The target is an HTH luxR-type domain-containing protein. Its binding site is mostly helical and combines hydrophobic side chains with many arginines.

Target sequence: MPQGPDGNNRKPGSSSPGSGPFESDVLALLPQLRRYSRSLARSEAEGDDLLQDCVEKALANRRHWRGVNLKAWTYAIMTNLYRNRYRQRARHPAVSIDEAAELPAAEVHGDPLERDRLVAALDSLPEENRAVLMLVIVEGYGYQEVADMLDLPIGTVMSRLSRARQRLRDQLNDSNIISLRRPR

Starting binder, a 64-residue minibinder: MTKEEIEKAEDMAIDALILAYFNKDWAEEFSGGSSDSKAAYKMYREARKLADELLEKLEEAEKQ

Computed backbone of the complex, before any changes:
């Protein structure tokens, strides 16, 4: 095979964002970005809005793209947008975008009390702690990878993860979701 | 088990629960039988099994 077809025929700051390999590479990440946005968001509509904003921001900031690890770069953009939106939502809690609930025909299976308590515990986490937790658990990044993505010292990543885990242990033990409580 | 072993097992069980329920919810976003739905449901089953094994181990350790 010839040497890589990605031989960088494009310059940073090209004015043709709709037809370049950068845009194609971002679009190829949409399934992964959607999965990550859903792990952060509290609803499907919030996740879809976050995804849309992430893609728009990535395309608008292509000149800041350094050409290494596009997935991590776009995940960092999404994480920052999530933190900013959650901070704004806390000031304006009346968000009714999800009120137009789809009429689901699907049955909910499993243990609904266990899931609801886990979700409540996750929702209780500070946004920055939840993002680190999801990058590690759901997305499978290592600690140093997360530190590089978020421009944080690795010690900060480790402390955020440790605090998230402690909060989850405390809340889930109190709700008996882990079954660590003594039986009556 | 030591206190450190218990906390590690608790963290692993919580990780497995998060992964299980996220993948179950994700699988239900797709039509049944799709390759995406099957992959997510497989991850759910594996994470659920791990979570259950760890929770049983933790329950046994609490008794003695």

The binder's first helix supplies most of the starting contacts, and its second helix adds a few. All structures and outcomes here are computed predictions, not measurements, and real binding may differ. Each candidate is built on the incumbent, the best design so far.

## Candidate 1

The I14->E + D25->Q + E59->T variant is predicted to be a weaker binder than the starting design, which stays the incumbent. Binder I14 nestles among target L168, R169, L172 and I178; glutamate forms a salt bridge with R169 but gives up the hydrophobic contacts. Binder Q25 loses the bridge to target R115, and T59 only grazes target R181. Either loss could contribute.

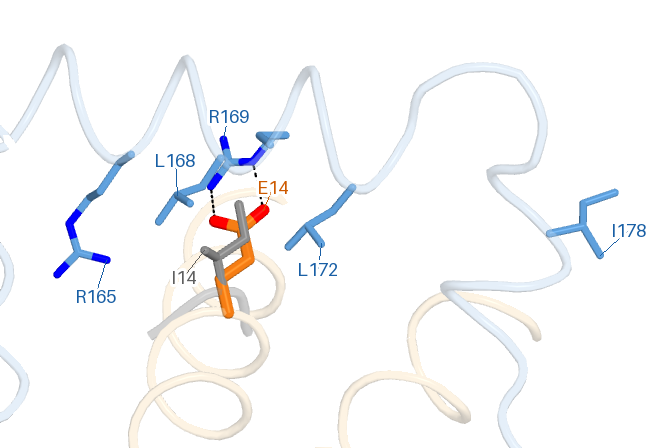
Binder I14->E, with the old side chain gray, the new one orange and target R165, L168, R169, L172 and I178 blue. Here and below, any dashes link polar atoms that lie close in one sampled model; the description keeps to bonds found in a majority of the models.

## Candidate 2

Set against the incumbent, A20->K + E62->A has far inferior predicted binding. Binder position 20, previously without a steady partner, now bridges to target E114, while position 62 loses a glancing contact with target S179. The binder shifts, separating its I18 from target L122 and breaking its E29 bridge to target R38, which may outweigh the new charge pair.

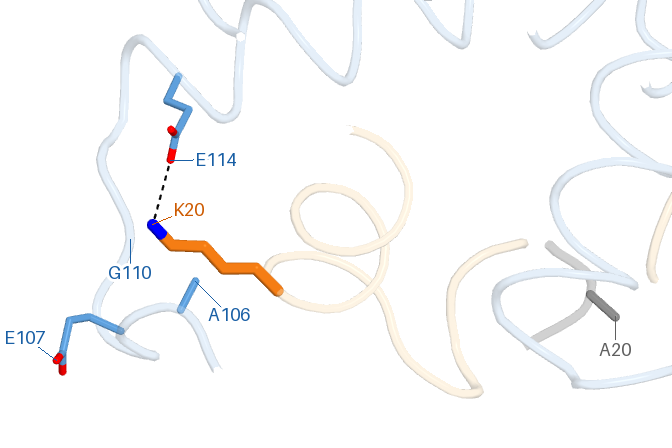
Binder A20->K near target E107, G110 and E114, with the old binder laid onto the new pose.

## Candidate 3

Applied to the incumbent, Y21->R + W26->E + R48->N is expected to disfavor binding. Binder Y21 rests against target R115 and L118; arginine keeps the leucine contact but puts two positive charges together. Binder E26 trades tryptophan's packing for a bridge to target R35, N48 loses the bridge to target E114, and the pose moves. These effects cannot be separated.

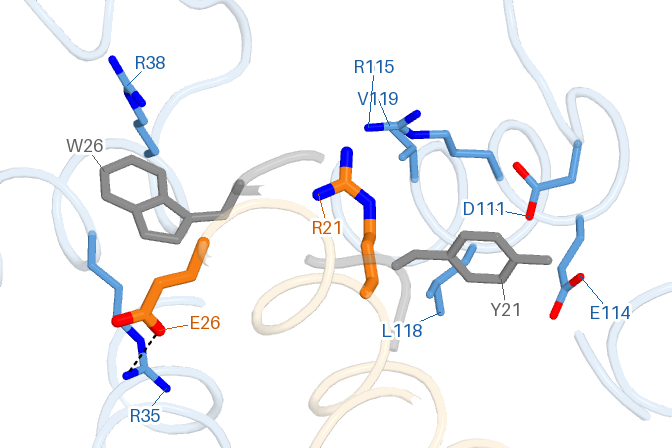
Binder Y21->R and W26->E with target R35, R38, R115 and L118.

## Candidate 4

The E10->I + D11->W + W26->Y variant is modelled as a much weaker binder than the incumbent. Binder positions 10 and 11 both lose salt bridges to target R169, and the ring at 26 moves from target R34 and R35 to P31. The shifted binder also loses packing against target L122 and I178, so the cost is plausibly both electrostatic and hydrophobic.

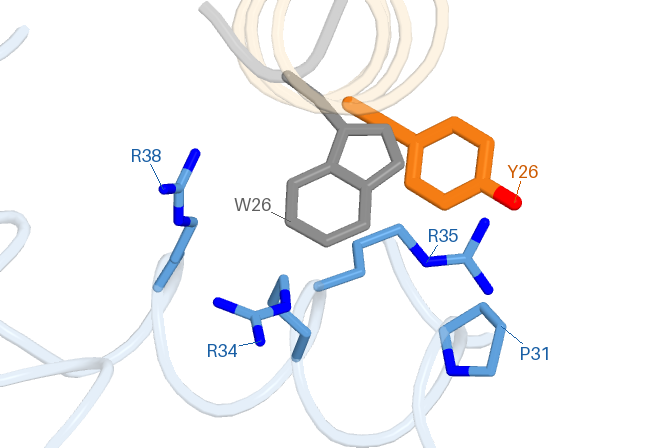
Binder W26->Y with target P31, R34, R35 and R38.

## Candidate 5

Compared with the incumbent, E7->Q + Y21->E + K24->Q shows inferior computed binding. Binder E21 pairs with target R115 but leaves target L118, and the pose changes. The new glutamines lean on target R169 and R115. A salt bridge may be a poor substitute for the tyrosine's broad packing surface.

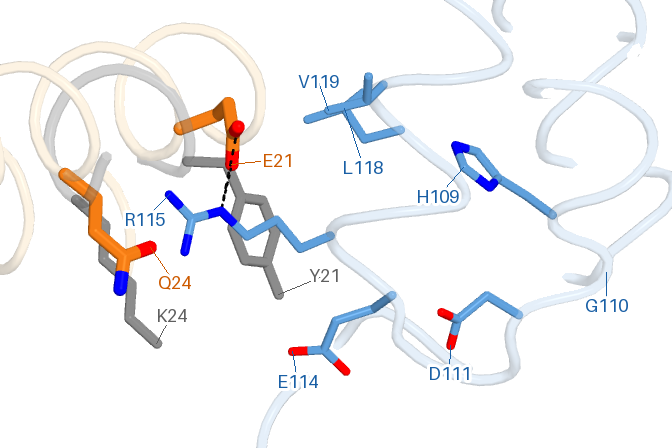
Binder Y21->E and K24->Q with target H109, G110, R115 and L118.

## Candidate 6

On the incumbent, E10->Q + Y44->H + E62->A is predicted to favor binding, and all three changes are carried forward. Binder Q10 gives up the bridge to target R169 but lies against both R169 and I178. Binder H44 and A62 make no steady target contact, so Q10 is the likeliest contributor, though it is not tested alone.

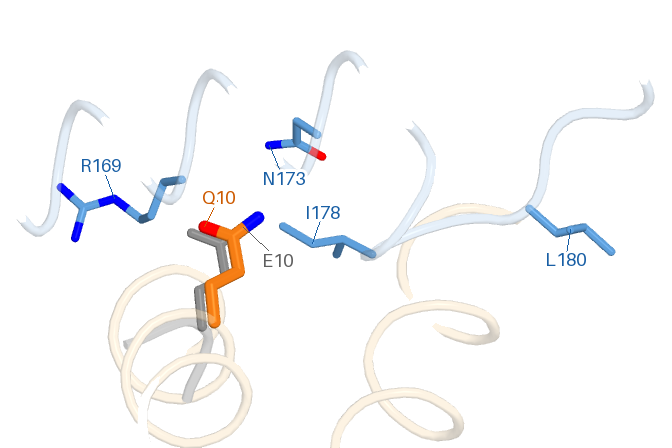
Binder E10->Q with target R169, N173, I178 and L180.

## Candidate 7

The Q10->E + W26->E + S35->E variant is expected to bind more weakly than the new incumbent. Binder E10 regains its bridge to target R169 while still touching I178, E26 swaps packing for a bridge to target R35, and binder E35 has no steady partner. Binder D11 loses its packing against target R169, but the contacts do not clearly explain the decline.

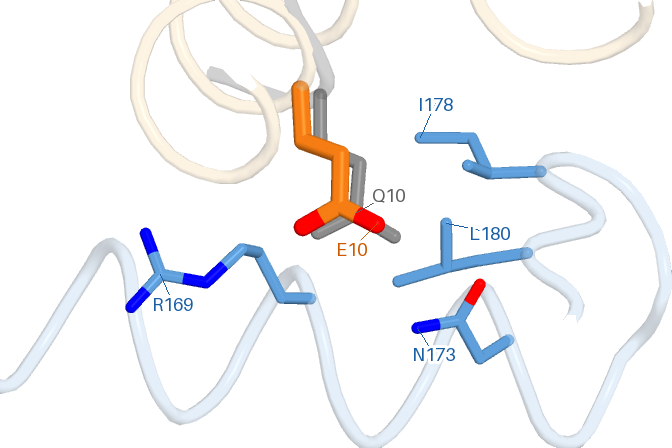
Binder Q10->E with target R169, N173, I178 and L180.

## Candidate 8

Set against the incumbent, I18->V + F22->D + R48->Y is far inferior in predicted binding. In the incumbent, I18 and F22 meet target L122, F22 also reaches target S39 and M134, and R48 pairs with target E114. The variant cannot be placed reliably, so its contacts are unknown. Shrinking one hydrophobic side chain and charging another probably suits this greasy patch poorly.

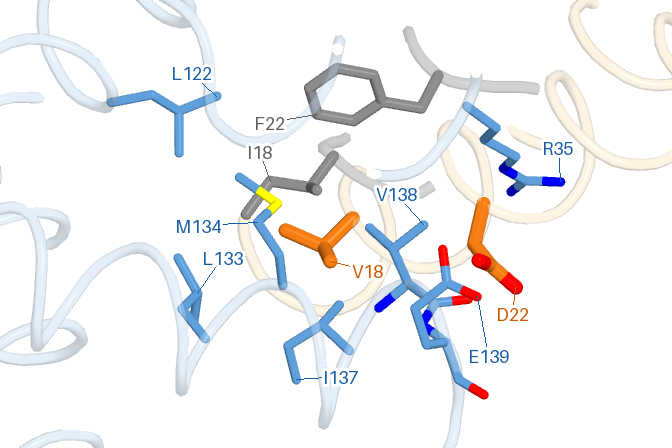
Binder I18->V and F22->D near target L122, M134, I137 and V138, with the variant laid onto the incumbent's pose.

## Candidate 9

Applied to the incumbent, N23->R + W26->E favors modelled binding, and both changes are kept. Binder N23 has no steady partner, whereas R23 hydrogen-bonds to the backbone of target V138 and lies along target R35 despite their like charges. Binder E26 bridges to that same arginine, perhaps offsetting the repulsion. Binder I18 and F22 also gain hydrophobic contacts. Since E26 appears in two earlier losing candidates, its value may depend on its company.

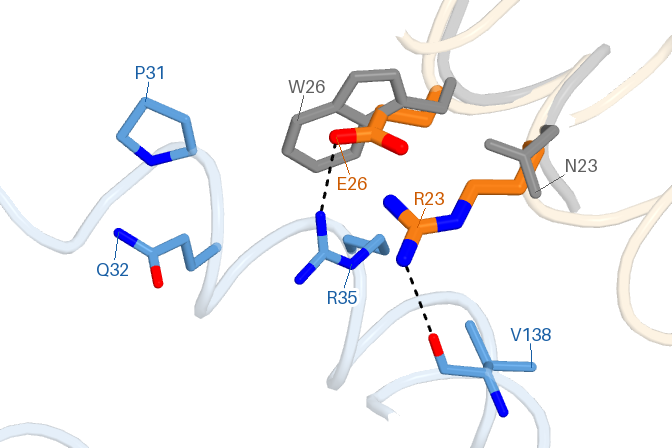
Binder N23->R and W26->E with target P31, Q32, R35 and V138.

## Candidate 10

The D11->N + I14->V + D25->K variant is predicted to be a much weaker binder than the updated incumbent. Binder N11 replaces a salt bridge to target R169 with a hydrogen bond, the shorter V14 no longer reaches target L172 or I178, and K25 loses the bridge to target R38. The pose shifts, and any of the three could be responsible.

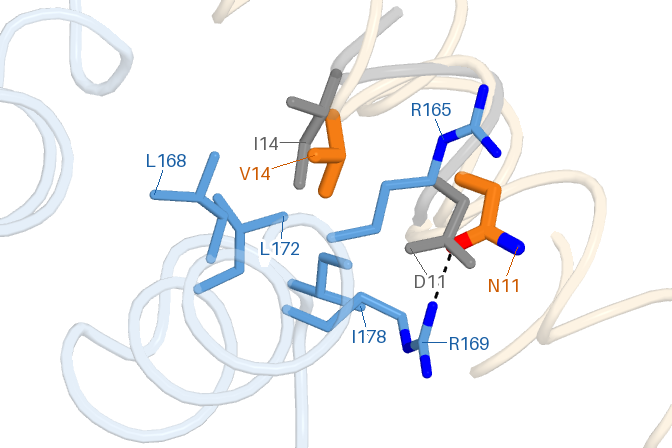
Binder I14->V and D11->N with target R165, R169, L172 and I178.

## Candidate 11

Compared with the incumbent, D11->N + D25->K has far inferior computed binding. A large drop therefore occurs even with binder I14 intact. Binder N11 again hydrogen-bonds to target R169, while K25 leaves target R38 and only brushes D123. The binder repositions, and its I18, Y21 and F22 each lose a packing partner.

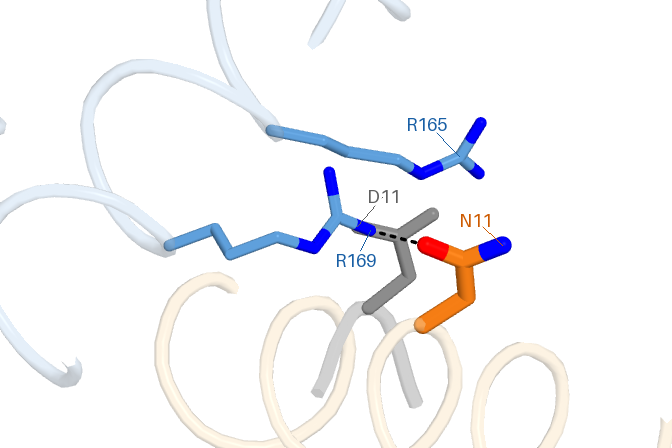
Binder D11->N with target R165 and R169.

## Candidate 12

On the incumbent, E7->D + D11->G + I14->L is expected to disfavor binding. Binder D7 scarcely reaches target R169, G11 loses hold of target R165 and R169, and L14 retains only target L168 among isoleucine's partners. The thinner packing is a plausible cause, and glycine may also loosen the helix.

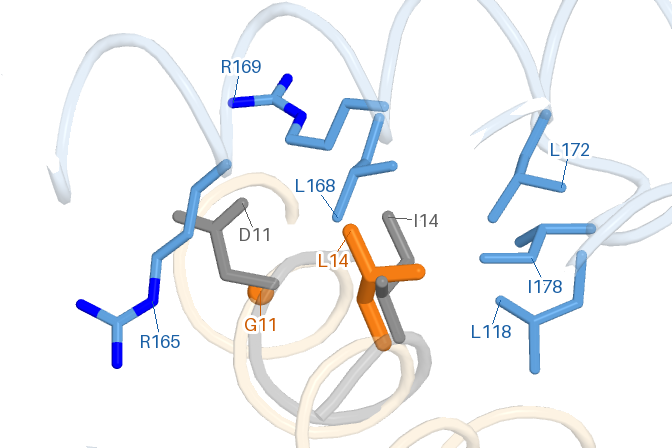
Binder I14->L and D11->G with target R165, L168, R169 and I178.

## Candidate 13

The R23->K + D25->K + E29->S variant is modelled as a weaker binder than the incumbent. Binder K23 loses the hydrogen bond to target V138. The bridges from binder positions 25 and 29 to the target's R34 and R38 patch vanish, although S29 touches R38 and makes a backbone hydrogen bond. The pose shifts, consistent with these acids helping to position the helix.

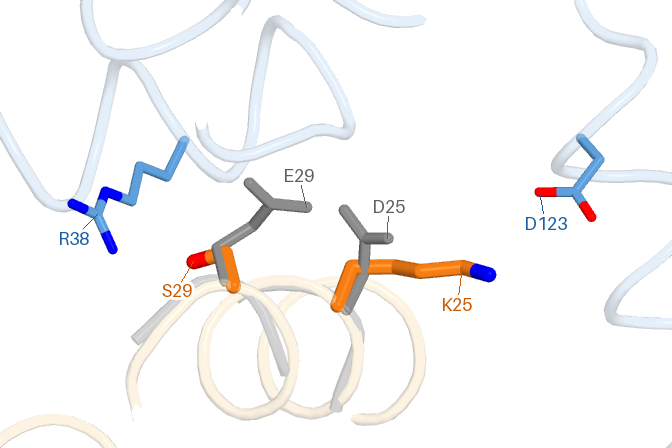
Binder E29->S and D25->K near target R38 and D123, with the old binder laid onto the new pose.

## Candidate 14

Set against the incumbent, I14->L + L19->A + R23->I shows far inferior predicted binding. Binder L14 misses target I178, and I23 loses arginine's contacts with target R35 and V138. Binder position 19 only skims the target before and after, so the other two changes are the likelier causes.

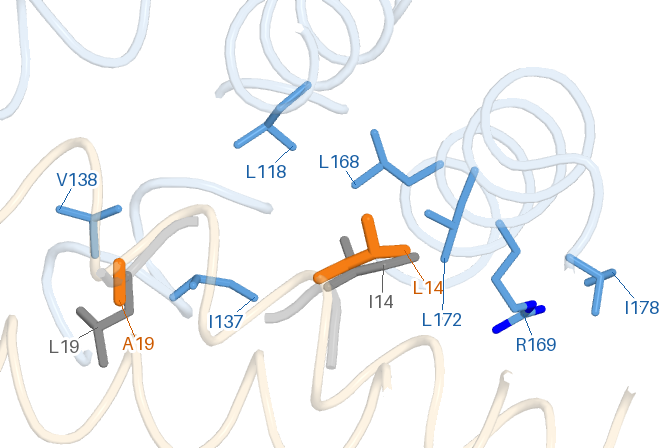
Binder I14->L and L19->A with target I137, V138, L168, L172 and I178.

## Candidate 15

Applied to the incumbent, D11->N + A27->G is predicted to be binding-neutral, and the incumbent stays. Binder N11 hydrogen-bonds to target R169, while binder E7 takes over the salt bridge, possibly compensating. Binder position 27 has no steady contact either way. This tolerance points to D25->K as the main liability in candidate 11.

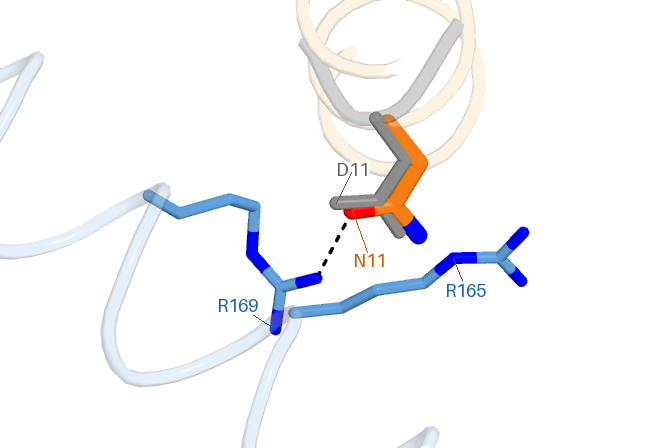
Binder D11->N with target R165 and R169.

## The final design

The best design overall is candidate 9, predicted to bind better than the start. It carries E10->Q + N23->R + W26->E + Y44->H + E62->A.

Final sequence: MTKEEIEKAQDMAIDALILAYFRKDEAEEFSGGSSDSKAAYKMHREARKLADELLEKLEEAAKQ

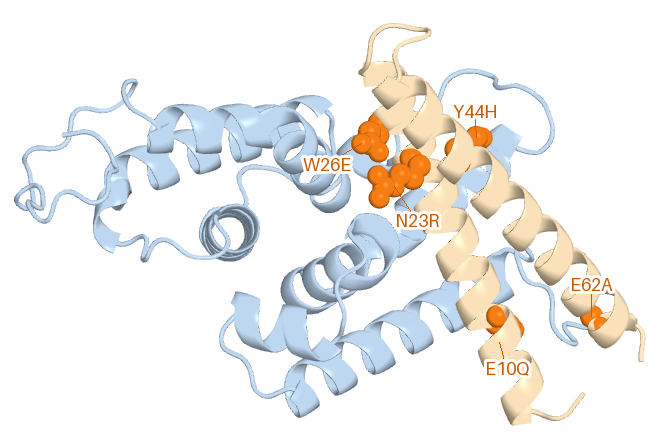
The final complex, with the target pale blue, the binder pale orange and side chains that differ from the start as orange spheres.

## What the target wants

The predictions favor a helix with a hydrophobic core of contacts: binder I14 against target L168, L172 and I178; I18 and F22 against target L122 and M134; and Y21 across target R115, L118 and V119. From the second helix, L55 meets target I178 and R48 pairs with target E114.

Around that core, they favor acids facing arginines: binder D15 with target R165, D25 and E29 with target R38, and E29 also with target R34. Binder position 11 accepts aspartate or, apparently, asparagine beside target R169. Glutamine appears preferable at binder position 10, and R23 with E26 is favored beside target R35.

The changes to avoid, each seen only in combination, are replacing binder I14 even with valine or leucine, charging the aromatic positions 21 and 22, and removing or reversing the charge at 25. An extra salt bridge is no guarantee of better predicted binding, especially when it costs hydrophobic packing.